The target is aspartate kinase from Clostridia.

Target sequence: MNSKVKELVSNIVTENDVTLVSVYNLPNTTEAVSELFTCLAAEEINVDMISLTPSLTTKATVSFSAKDSDMTAVLKTIGRIKERFEDIRTDVNAENVIFTFEGERMRNIWGVSASVFTAFKQYNTQIKLITTSETSISCLIAGSDYGKAVKMLDEVFGIKRV

Starting minibinder sequence: SSEDLDEFIDELAEIFDEFEESGDEELLAVRLRELVKKFGGRLRRGFPNAADDIELFISFMAQKSGMDKEELYEALEEILEEFEEELEEEE

This is the structural model for those sequences.
Amino acid sequence: MNSKVKELVSNIVTENDVTLVSVYNLPNTTEAVSELFTCLAAEEINVDMISLTPSLTTKATVSFSAKDSDMTAVLKTIGRIKERFEDIRTDVNAENVIFTFEGERMRNIWGVSASVFTAFKQYNTQIKLITTSETSISCLIAGSDYGKAVKMLDEVFGIKRV
Amino acid sequence: SSEDLDEFIDELAEIFDEFEESGDEELLAVRLRELVKKFGGRLRRGFPNAADDIELFISFMAQKSGMDKEELYEALEEILEEFEEELEEEE
């Protein structure tokens, strides 16, 4: 890993007990995506790590993370959405952890995300979902991989175990 | 109605809270069958996708409890088949 990239990560935040929700076969329209998230918001569900994967077809996949404690409300919302969008299929993957790598100086340096990916690869840890901003990179991984991830944090980034 | 689904899911969550404490898979199956019979016709008339929604919720709860997901899905399918058969008999 580039040693300059290591110094750009000033903080790592962890969030436990996270479920990855993936909605397949959603119509590839702004209306359908808006309906889903509007209904989630109406239930006061805080969703993070939103990913939309449009395809060349008329269908899209939307993935997002939510707290395990919110999942009863999420699943009720999905049930209501299926009344309008009958072809959607939903998968849930519980018991995850989010590692968020933060640093204000990251906005000006190329390759920070690639270095994070390489570190997880070196520790044989699959990343299930990634979101980035100019100052942060969030990676969702299985909770069972927490120990490997903490070891990676200590050895690669020099950050104390959380 | 959406209120019927909400009530059903809330009761389902209570059954799984009990299961997390006991670990008794046979009791879980009994309580799930009782719940499905309690709500049977109410769910069928309002929410034709209720079986899929129930399966999704139980999949989530099994993952939280550390159960074998494949074994739970097989047991769930049997319960959902009984649910569908009971609704046809009552109708």

Every structure and binding outcome here comes from computation, and none has been measured.

The first candidate makes the substitution D53L in the binder's third helix, where D53 forms a salt bridge with target K82. The modelled interaction gets stronger, and this becomes the running best. L53 gives up the salt bridge to lie against target I78 and G79, while binder I9 gains contact with target L75 and binder F60 loses target T19. This stretch of the target helix probably suits a nonpolar side chain, since glycine leaves room beside the hydrophobic isoleucine.

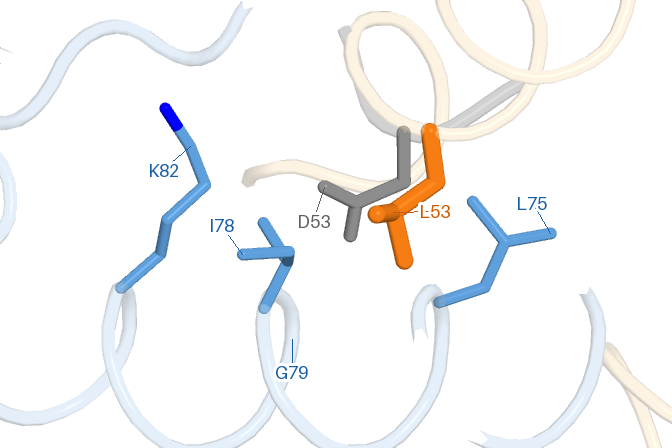
D53L, with the old side chain in gray, the new one in orange, and target L75, I78, G79 and K82 in blue. Only one of the repeated predictions is pictured each time, with dashes for its possible hydrogen bonds; only those that persist from model to model count as bonds in the text.

Next comes D10T/L12N/F57Y. In the binder's first helix, D10 pairs with target K76 and L12 grazes target L75, which also meets F57 from the third helix. The combination is computed to be unfavorable and is dropped. Y57 still reaches L75, but T10 and N12 make no lasting contact, and binder L53 loses target I78. The missing salt bridge could be responsible, as could the added polarity near L75.

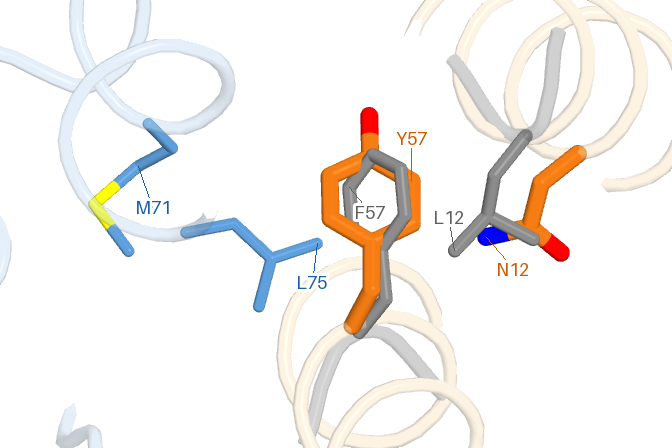
F57Y and L12N beside target M71 and L75.

In A13V/Q63I/K64L, the first substitution replaces an alanine that just brushes target T72. The others lie late in the third helix, where Q63 hydrogen-bonds to the backbone of target V92 and A94, and K64 forms salt bridges with target D68 and E95. Predicted binding weakens sharply, so the running best stands. The binder can no longer be placed reliably. Isoleucine and leucine side chains cannot make those polar bonds, a likely cause, though the three effects cannot be separated.

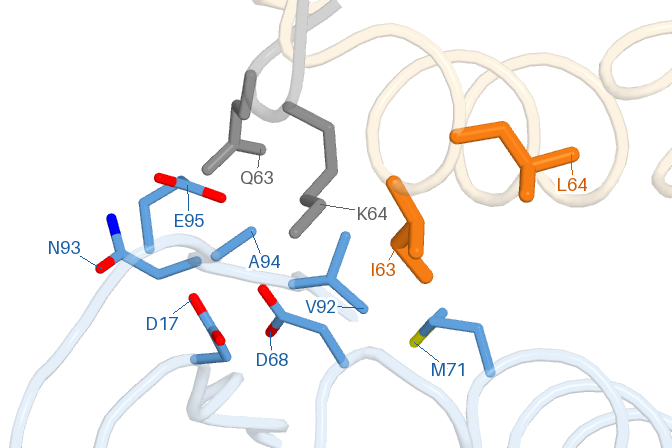
Q63I and K64L laid onto the earlier design's pose, with target D17, D68, M71, V92, N93, A94 and E95.

F47N changes a binder loop residue whose ring rests against target E83. The modelled interaction stays about the same, and F47 is retained. N47 has no persistent contact with the target, which suggests that the ring's contact contributes little.

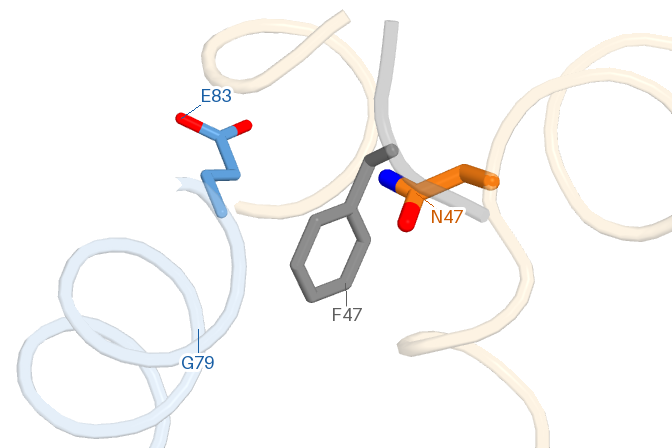
F47N near target G79 and E83.

The candidate L5E/D10G/L53Q alters binder L5, which touches target G79, along with D10, the partner of target K76, and L53, which covers target I78 and G79. It is predicted to weaken binding and is set aside. E5 only skims K76, G10 loses the salt bridge, and Q53 hydrogen-bonds to the backbone of target L75. Binder D6 also switches its salt bridge from target R80 to K76. The new polar contacts apparently do not repay the lost nonpolar ones, and glycine may loosen the first helix.

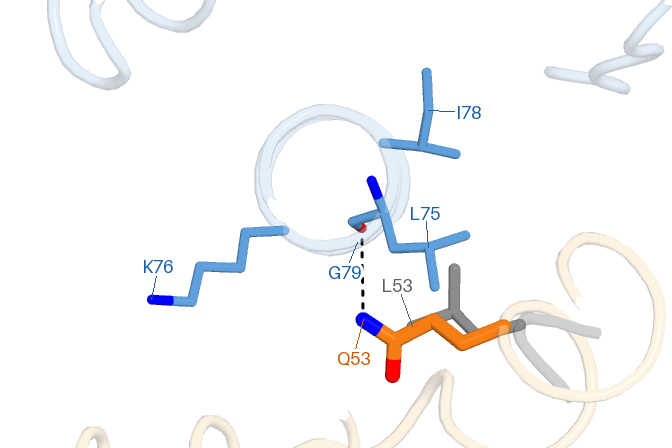
L53Q with target L75, K76, I78 and G79.

With F47L, the binder loop's ring beside target E83 gives way to a smaller hydrophobic group. Predicted binding is essentially unchanged, and the substitution is not kept. L47 does not hold on to the target, although elsewhere binder S2 gains a hydrogen bond to target R80 and binder K64 a salt bridge to target D17. A polar and a nonpolar replacement have now fared alike, so position 47 looks tolerant.

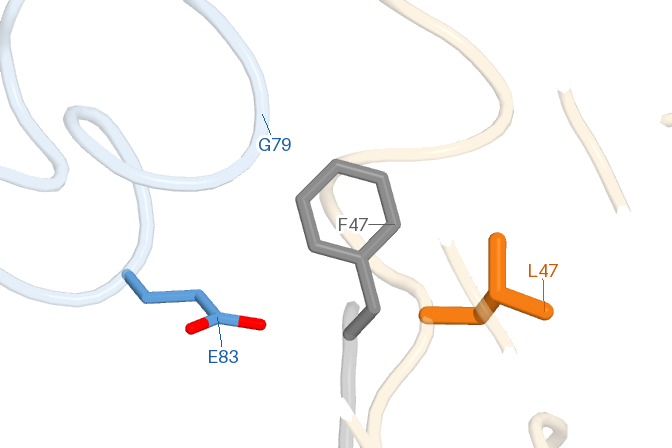
F47L near target G79 and E83.

L5W/Q63E/K64G replaces the binder leucine next to target G79, the glutamine bonded to the backbone of target V92 and A94, and the lysine paired with target D68 and E95. The set is computed to be highly unfavorable and is discarded. No dependable bound arrangement emerges. Plausibly, glutamate cannot donate a hydrogen bond as glutamine does, and it brings negative charge toward an acidic patch just as the lysine disappears. The bulky tryptophan may also crowd G79.

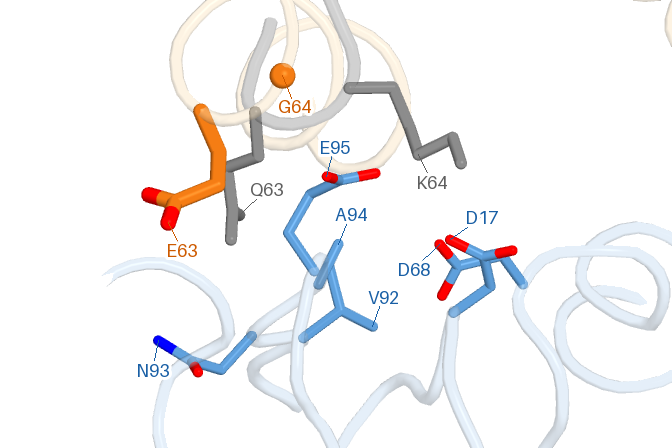
Q63E and K64G superimposed on the earlier design's pose, with target D17, D68, V92, N93, A94 and E95.

F57M acts alone on the third-helix ring that leans against target L75. The modelled interaction gets much weaker, and F57 stays. The prediction does not settle on a binding position, and here a single substitution is responsible. Methionine is hydrophobic too, so the ring's size and rigidity probably matter, either for fitting against L75 or for supporting the binder's own helices.

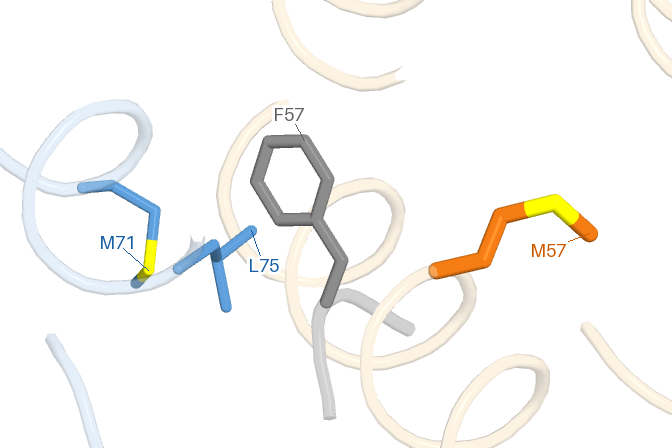
F57M beside target M71 and L75.

The candidate A13G/F47P/N49I changes binder A13, at the edge of target T72, F47, next to target E83, and N49, which meets target K82 from the start of the third helix. Together they are computed to be roughly neutral, and none is carried forward. G13 still brushes T72, P47 makes no stable contact, and I49 touches both K82 and E83, while binder L5 loses target G79. Small gains and losses may cancel.

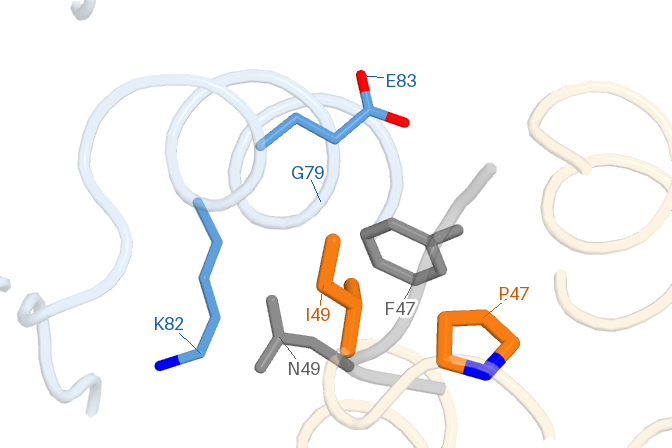
N49I and F47P with target G79, K82 and E83.

Both substitutions in S2F/E21R fall in the binder's first helix, where S2 lightly touches target R80 and E21 has no regular target partner. They are predicted to strengthen binding, and both join D53L in the running best. F2 lies against target R80 and E83, whereas R21 remains out of contact. A ring can cover the flat guanidinium group and the aliphatic stems of such charged residues, making S2F the likelier contributor, though it is not tested alone.

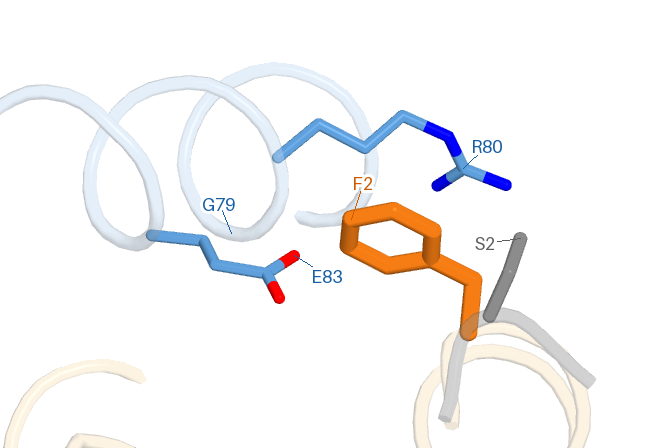
S2F with target G79, R80 and E83.

L56T/F60E/Q63S runs along one face of the binder's third helix. L56 nestles among target L75, T90, D91 and V92, F60 meets target D68, M71 and A94, and Q63 bonds to the target backbone at V92 and A94. Predicted binding falls steeply, leaving the running best in place. With no trustworthy complex to inspect, the explanation rests on chemistry. Threonine probably underfills the leucine's site, glutamate would face the like charge of D68, and serine may be too short to reach the backbone.

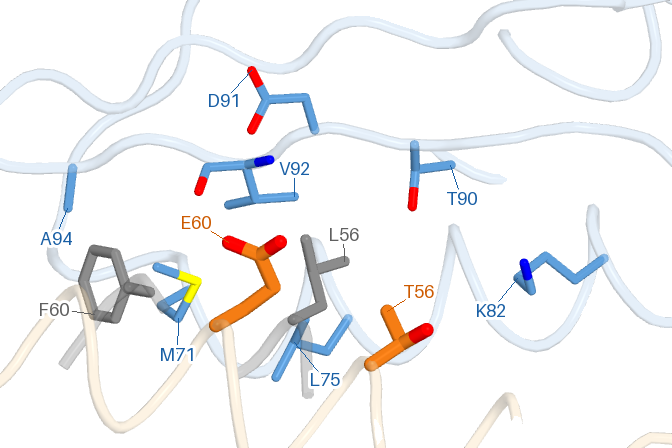
F60E and L56T laid onto the earlier design's pose, with target M71, L75, K82, T90, D91, V92 and A94.

In the same helix, I54L/S59K/S65A changes S59, which only just reaches target V92, and two residues with no sustained target contact. The modelled interaction gets much stronger, and all three enter the running best. K59 forms a salt bridge with target D91, while binder L56 adds contact with target I78 and binder Q63 with target N93. The new charge pair on the target strand is the most visible explanation. L54 and A65 remain away from the target, but both favor helix formation and may share the credit.

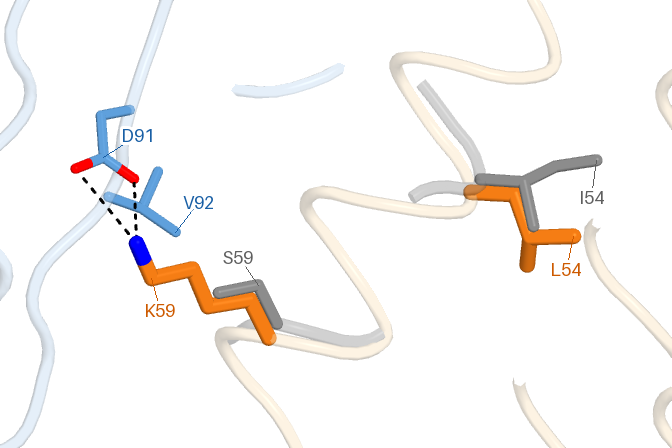
S59K and I54L with target D91 and V92.

E20M/M67R/F83Q involves the binder's first helix, a loop and the fourth helix, at positions that do not consistently touch the target. This candidate is computed to be unfavorable and is not adopted. The new residues make no steady contacts either, and binder L56 loses target I78. The contacts explain little here, but replacing the hydrophobic M67 and F83 with polar residues may disturb the binder's fold.

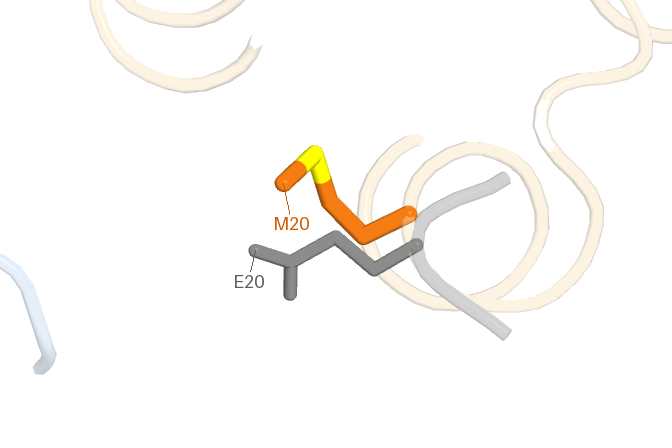
E20M, with no target residue close enough to be drawn.

A13S/G46L/L53A combines changes at two marginal contacts, binder A13 with target T72 and the binder loop's G46 with target E83, with a shortening of L53, which sits over target I78 and G79. A large weakening of binding is predicted, and the running best is unchanged. S13 gains a hydrogen bond to T72, but L46 finds no partner and A53 merely grazes target L75. Binder L56 also loses I78. Uncovering the I78 patch is a likely cause, consistent with the earlier D53L result, although the loop may also need its glycine.

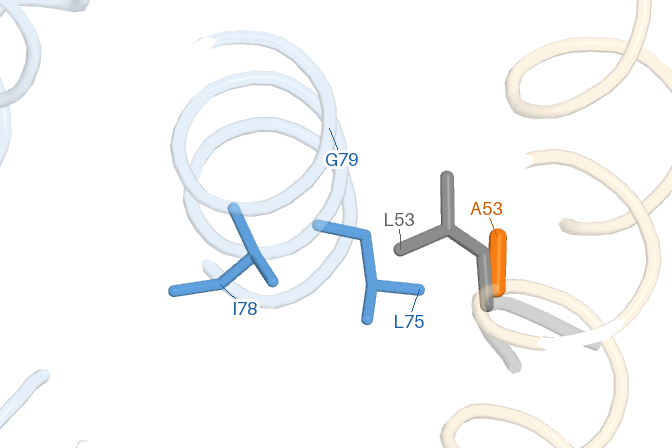
L53A with target L75, I78 and G79.

P48A/N49I replaces a binder loop proline that has no stable target contact and the neighboring asparagine that touches target K82. The pair is computed to be strongly unfavorable, and neither is kept. A48 stays off the target, I49 again meets K82 and E83, and binder L53 adds target L75, so the contacts do not account for the drop. Because N49I appeared earlier in a neutral candidate, suspicion falls on losing the proline, which may shape the entry to the third helix. That remains uncertain, since the accompanying substitutions and the parent design differed.

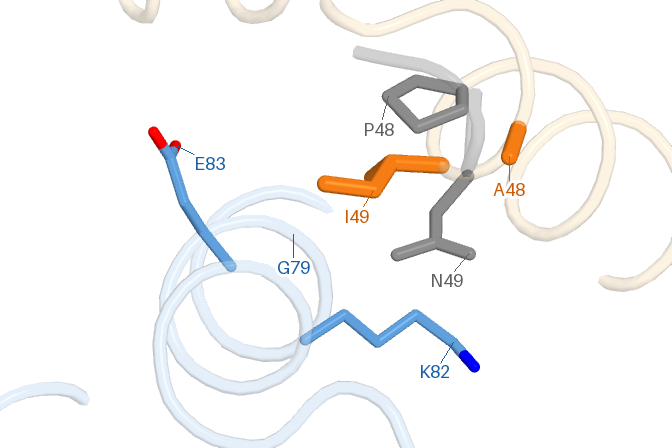
N49I and P48A with target G79, K82 and E83.

The best design overall carries S2F/E21R/D53L/I54L/S59K/S65A, and its modelled interaction is much stronger than that of the starting design.

Final sequence: SFEDLDEFIDELAEIFDEFERSGDEELLAVRLRELVKKFGGRLRRGFPNAADLLELFIKFMAQKAGMDKEELYEALEEILEEFEEELEEEE

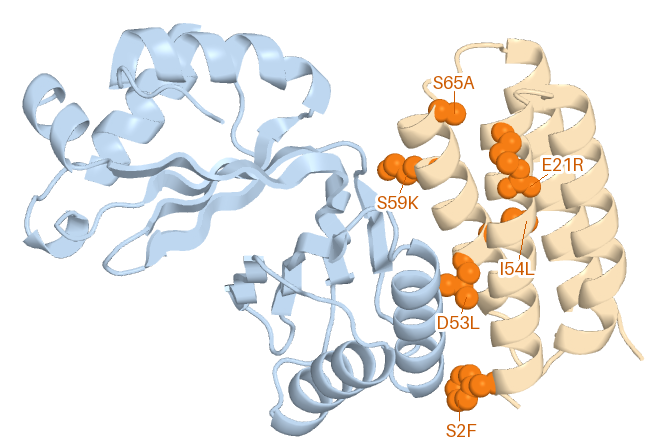
The whole final complex, with the target in pale blue, the binder in pale orange and the side chains that differ from the start as orange spheres.

Against this target, the predictions favor a binder helix with a hydrophobic center: L53 over target I78 and G79, L56 between the target helix and the T90 to V92 strand, F57 against target L75, and F60 beside target M71 and A94. Single substitutions support leucine over aspartate at 53 and phenylalanine over methionine at 57, while the case for L56 and F60 rests on their contacts and a combined change.

Around that center, the favored designs match the target's polar groups. Binder K59 and K64 face the acidic target residues D91, D68 and E95, binder D6, D10 and D52 face target R80, K76 and K82, and binder Q63 offers an amide to the backbone of target V92 and A94. An aromatic residue at binder position 2 appears to extend the interface over target R80 and E83, whereas position 47 tolerates varied side chains. The predictions argue against small or polar residues in the hydrophobic center and against giving up Q63 and K64 together. More tentatively, they favor preserving binder G46, P48, M67 and F83, which may hold the binding surface in shape while making little or no contact themselves.